A nanobody against Helicobacter ATP synthase subunit delta

The nanobody covered a mostly helical surface of Helicobacter ATP synthase subunit delta, where a stretch near the N terminus meets a later part of the chain. Every structure and binding outcome here was computed, and none was measured.

Target sequence: MEEIIAKKYANALIKTYPQNILKNIFASLCDISNALSIQKCQEIVHSPYITKQAKTDFILSLLKHKESEIFIKILSQNNRIEIIPFITKALKKHFMDTEKKYEAILYVAQELDSATISTMTNNLSKKLNVDIAIKQCLTKIDGIKLIVQDLGIEISFAKERFFENLKSHILKAI

Starting nanobody: QVQLVESGGGLVQPGRSLRLSCAASGYTISRAFMAWYRQAPGKQRELVASIFPEDIIYYADSVKGRFTISRDNGKNTVYLQMNSLKPEDTAVYYCNVYVYNYWGQGTQVTVSS

Residues are numbered sequentially along each chain, without an antibody numbering scheme. All mutations were in the binder, and each design was built on and compared with the running best.

The first design, F52L in CDR2, had much higher predicted affinity and became the running best. Phe52 had lain against the target's Ala12, Leu13, Tyr17, Phe71 and Ile74, whereas leucine kept only Ile74. Lost contacts do not explain a gain, though the smaller side chain may have sat more easily on this hydrophobic patch.

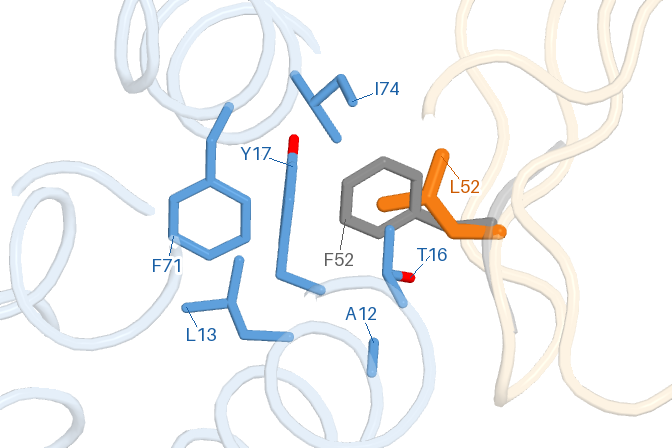
F52L beside target Leu13, Tyr17, Phe71 and Ile74, with the old side chain gray, the new one orange and target residues blue. Throughout, dashed lines are the polar contacts of just the one model drawn; some don't hold up in repeat predictions, and the text doesn't count them.

With R31F+E54V+Y100E, the modelled interaction became much weaker. No reliable pose emerged. Binder Glu54 had formed a salt bridge with target Lys15, which valine cannot do, while binder Arg31 had only grazed that lysine and Tyr100 had no consistent partner. The loss could not be assigned to one mutation.

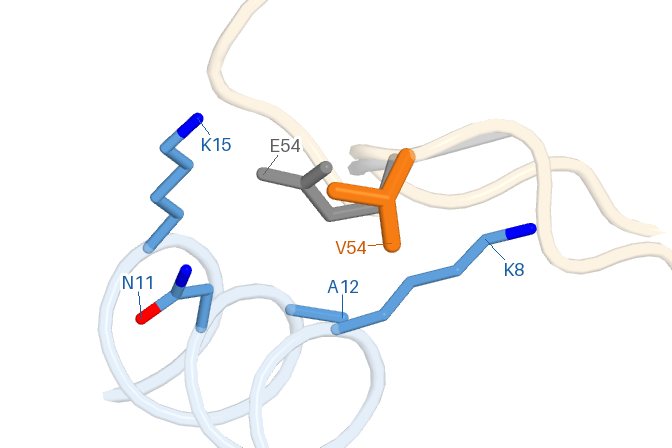
E54V laid onto the earlier pose, with target Lys8, Asn11, Ala12 and Lys15.

L52W+Y58L+Y59T was strongly disfavored by the calculation, and its placement was uncertain. It put a bulky ring at position 52 and removed the CDR2 tyrosine at 58 that had covered target Ile70, Lys73, Ile74 and Gln77. Either could have hurt, as could replacing binder Tyr59, which had a backbone hydrogen bond with target Gln77.

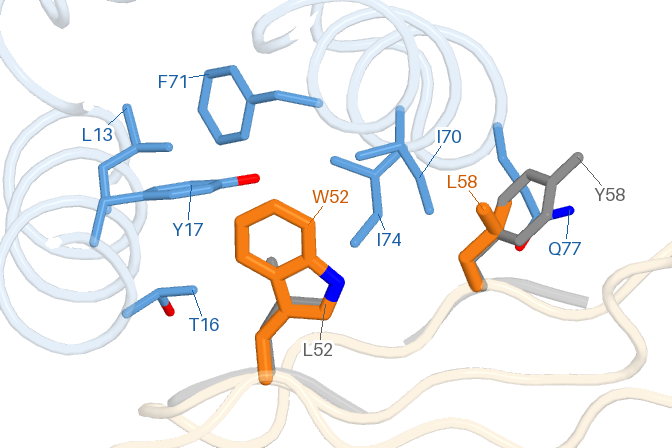
Y58L and L52W among target Tyr17, Ile70, Phe71, Ile74 and Gln77.

V99P in CDR3 left predicted affinity about unchanged and was not kept. Valine had touched target Thr16, Tyr17 and Pro18; proline retained Tyr17 and reached Glu67. Elsewhere, the binder's framework Leu47 gained target Ile70 while its Ile57 lost a backbone hydrogen bond to target Asn78, suggesting an even trade.

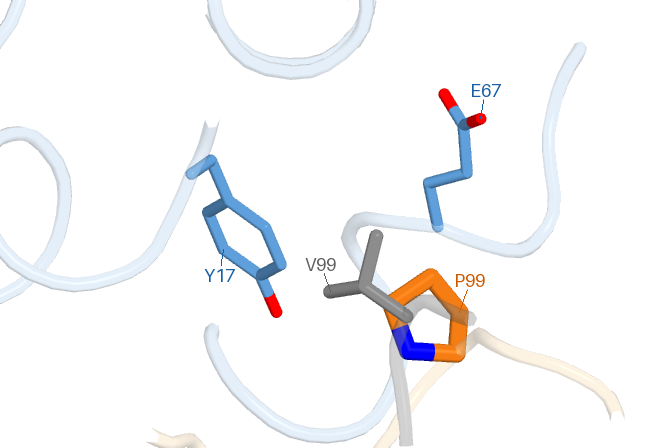
V99P near target Tyr17 and Glu67, with the old binder laid onto the new pose.

The predicted effect of I56W+Y58G+Y98G was strongly negative, with no dependable pose. Binder Ile56 had rested on target Lys8 and Tyr9, and Tyr98 in CDR3 on target Ile70. Replacing both tyrosines with glycine probably stripped away useful packing and loosened the backbone, although the larger tryptophan may also have contributed.

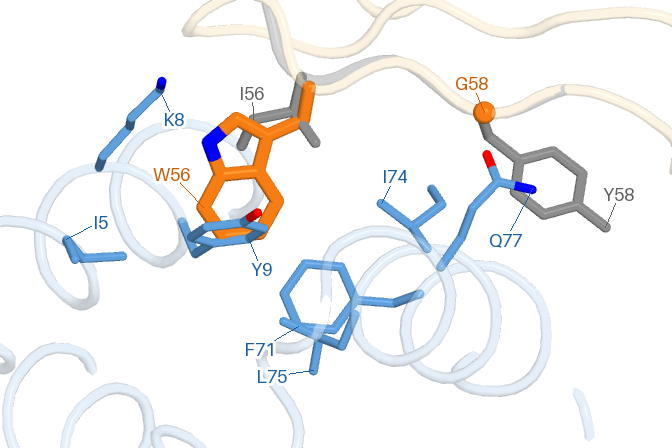
I56W and Y58G laid onto the earlier pose, near target Lys8, Tyr9, Ile74 and Gln77.

R31K in CDR1 had an essentially neutral predicted effect and was set aside. Lysine preserved the positive charge and, like arginine, only brushed target Lys15.

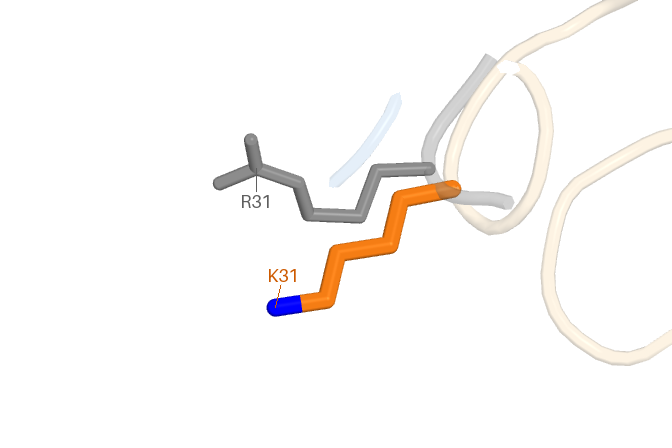
R31K, with no target residue close enough to be drawn.

F33A+I57T made the modelled interaction stronger and became the running best. In CDR1, Phe33 had contacted target Thr16 and Ile74, and alanine kept only Thr16. Binder Thr57 preserved the backbone hydrogen bond to target Asn78, and binder Tyr98 gained target Thr16. Removing the ring may have let the surfaces settle together, but neither mutation was tried alone. The gain came despite losing the salt bridge between binder Glu54 and target Lys15.

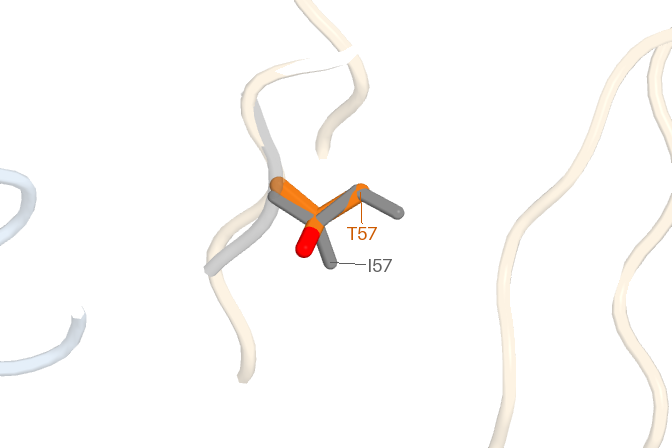
I57T, with no target residue near enough to be drawn.

Predicted affinity was much lower for A33Y+L52M+Y58Q, which could not be placed with confidence. It restored a ring at 33, replaced the leucine on target Ile74 with flexible methionine, and put a polar amide where Tyr58 had covered target Lys73, Ile74 and Gln77. Crowding and lost packing were both plausible causes.

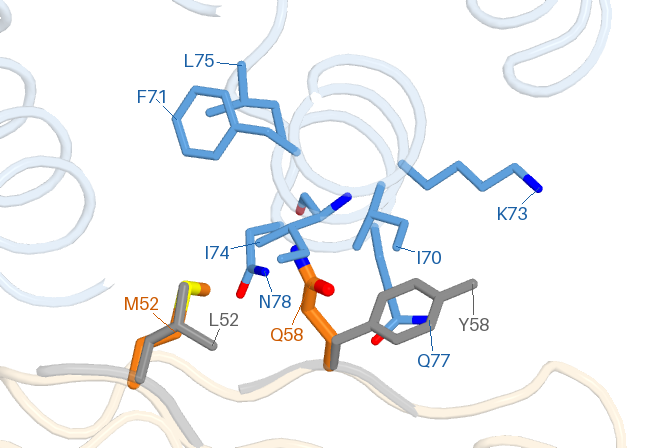
Y58Q and L52M laid onto the earlier pose, around target Phe71, Lys73, Ile74 and Gln77.

R31K+P53V+V99P was favored by the calculation and was carried forward. The pose shifted. In CDR2, Pro53 had touched target Ala12 and Lys15; valine lay against Lys15 and Thr16 and made a backbone hydrogen bond with Thr16. Binder Pro99 extended from target Tyr17 to Ile21 and Glu67, while Lys31 stayed peripheral, near the like-charged target Lys15.

Binder Leu47 and Ser50 also gained target Ile70, and Ala33 moved to target Tyr17, though Thr57 lost its bond to target Asn78. R31K and V99P had each been neutral on an earlier background, which pointed toward P53V or the combination without isolating either. Unlike proline, valine has a backbone NH available for bonding.

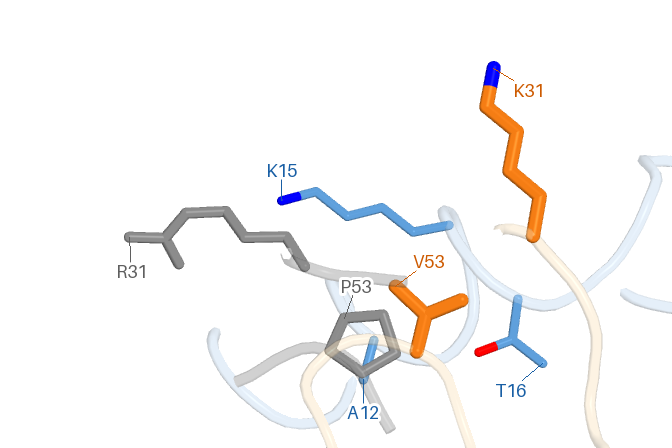
P53V and R31K beside target Ala12, Lys15 and Thr16.

For I56K+Y98F, the modelled interaction was far weaker. No trustworthy pose remained. Binder Ile56 had been resting on target Tyr9, Ala12 and Ile74, an unpromising setting for a charge. Binder Tyr98 had packed against target Glu67 and Ile70 and hydrogen-bonded to the Lys66 backbone, presumably through the hydroxyl that phenylalanine lacks. Either change could have been responsible.

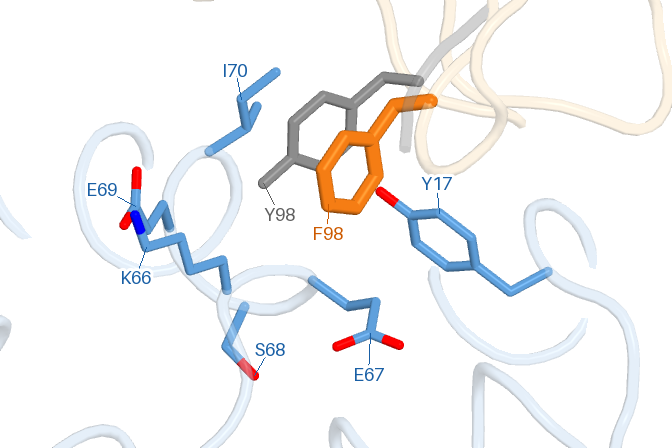
Y98F laid onto the earlier pose, with target Lys66, Glu67 and Ile70.

A35I+Y59R lowered predicted affinity. Binder Ile35 made fuller contact with target Ile70 than alanine had, and Arg59 kept the backbone hydrogen bond to target Gln77. Binder Asp55 even gained a salt bridge to target Lys8. However, binder Val53 slid to target Ala12, losing Lys15 and Thr16, which may have outweighed these gains.

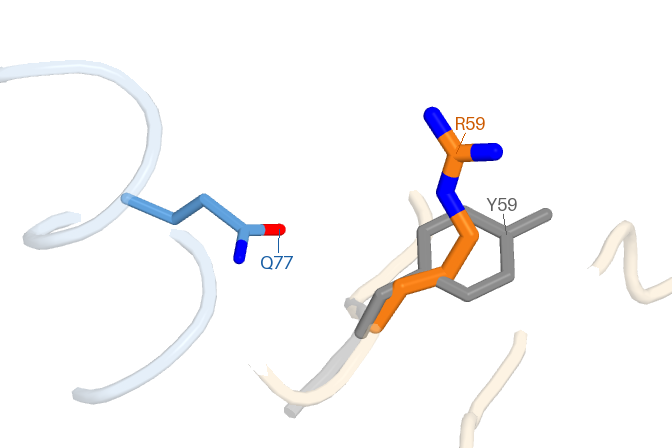
Y59R next to target Gln77.

The calculation heavily disfavored K31Y+T57F+Y58T and gave no reliable pose. The new rings occupied positions that had only skimmed the target, while threonine was probably too short to replace Tyr58 across target Lys73, Ile74 and Gln77. Their separate effects were unresolved.

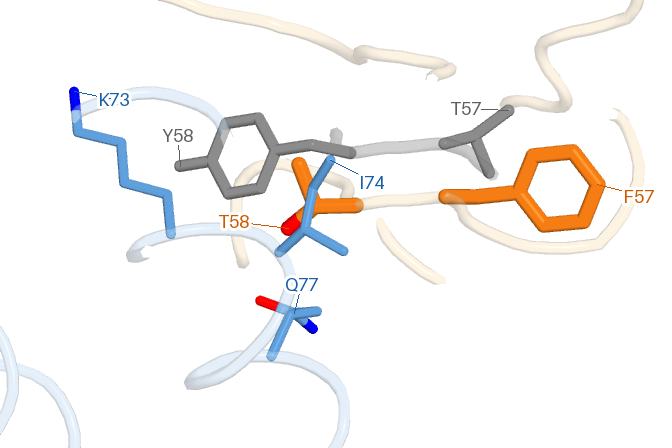
Y58T and T57F laid onto the earlier pose, near target Lys73, Ile74 and Gln77.

Y98V+P99R had a large negative predicted effect. Binder Val98 lost the tyrosine's contacts with target Lys66, Glu67 and Ile70, and Arg99 gave up target Tyr17, Ile21 and Glu67. Both ended up by target Thr16 in a shifted pose, and binder Leu47 and Ser50 left target Ile70. The original CDR3 pair appeared to anchor that side of the interface.

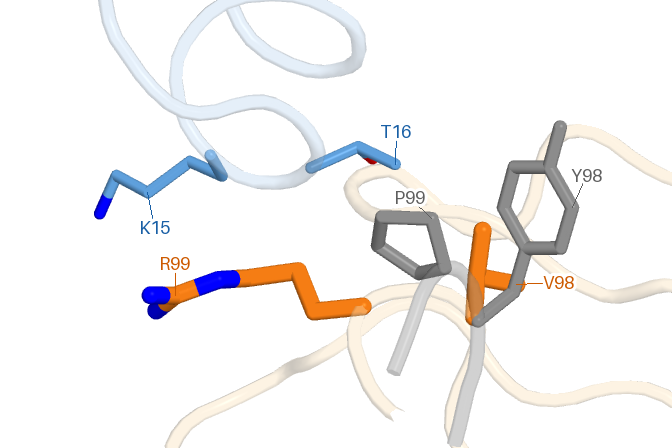
P99R and Y98V near target Lys15 and Thr16, with the old binder laid onto the new pose.

Y58D alone sharply reduced predicted affinity. Aspartate hardly reached target Lys73, Ile74 and Gln77, and binder residues 52, 54 and 56 lost contacts too. A negative charge near the target lysine evidently could not replace a broad ring. This isolated the importance of binder Tyr58, whose replacement had featured in several earlier losses.

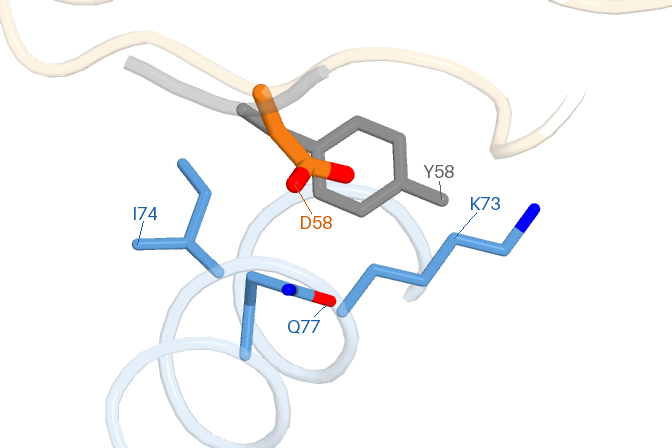
Y58D facing target Lys73, Ile74 and Gln77.

With K31N+V53T+T57I, the modelled interaction stayed about as strong, and the running best was retained. Binder positions 31 and 57 remained marginal. Binder Thr53 moved from target Lys15 and Thr16 to Ala12, and Glu54 lost its salt bridge to target Lys15. Binder Leu52 took over backbone hydrogen bonding with target Thr16, perhaps compensating. A similar exchange had accompanied A35I+Y59R, so that movement alone did not explain the earlier loss.

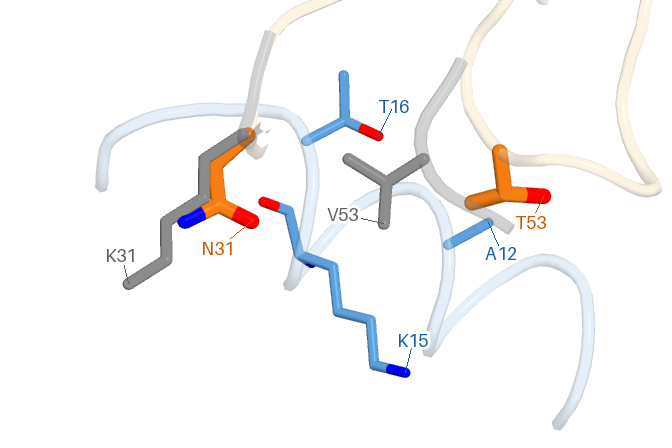
V53T and K31N near target Ala12, Lys15 and Thr16.

The best design overall carried R31K+F33A+F52L+P53V+I57T+V99P. Its predicted affinity was much higher than that of the starting nanobody, and its interface was modelled with confidence.

Final nanobody: QVQLVESGGGLVQPGRSLRLSCAASGYTISKAAMAWYRQAPGKQRELVASILVEDITYYADSVKGRFTISRDNGKNTVYLQMNSLKPEDTAVYYCNVYPYNYWGQGTQVTVSS

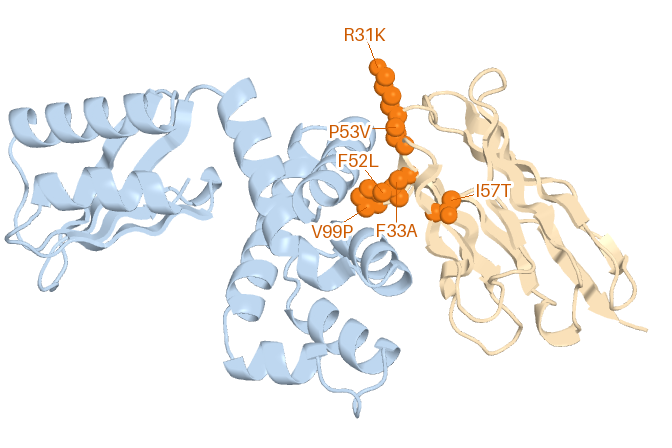
The whole final complex, with the target pale blue, the binder pale orange and side chains that differ from the start as orange spheres.

The predictions favored a broad aromatic side chain at binder position 58, covering target Lys73, Ile74 and Gln77, and leucine over phenylalanine at 52, against target Thr16 and Ile74. Evidence from combined mutations also supported keeping Tyr98 by target Lys66, Glu67 and Ile70, Pro99 by target Tyr17 and Ile21, and a hydrophobic Ile56 by target Tyr9, Ala12 and Ile74. On the same basis, the calculation favored a small residue at 33 and accepted valine or threonine at 53.

Binder positions 31 and 57 tolerated modest changes, and the salt bridge to target Lys15 appeared dispensable. The clearest thing to avoid was replacing Tyr58 with a short, charged side chain. Combinations that removed Tyr98, added bulk at 33 or 52, or put a charge at 56 or 99 were also disfavored.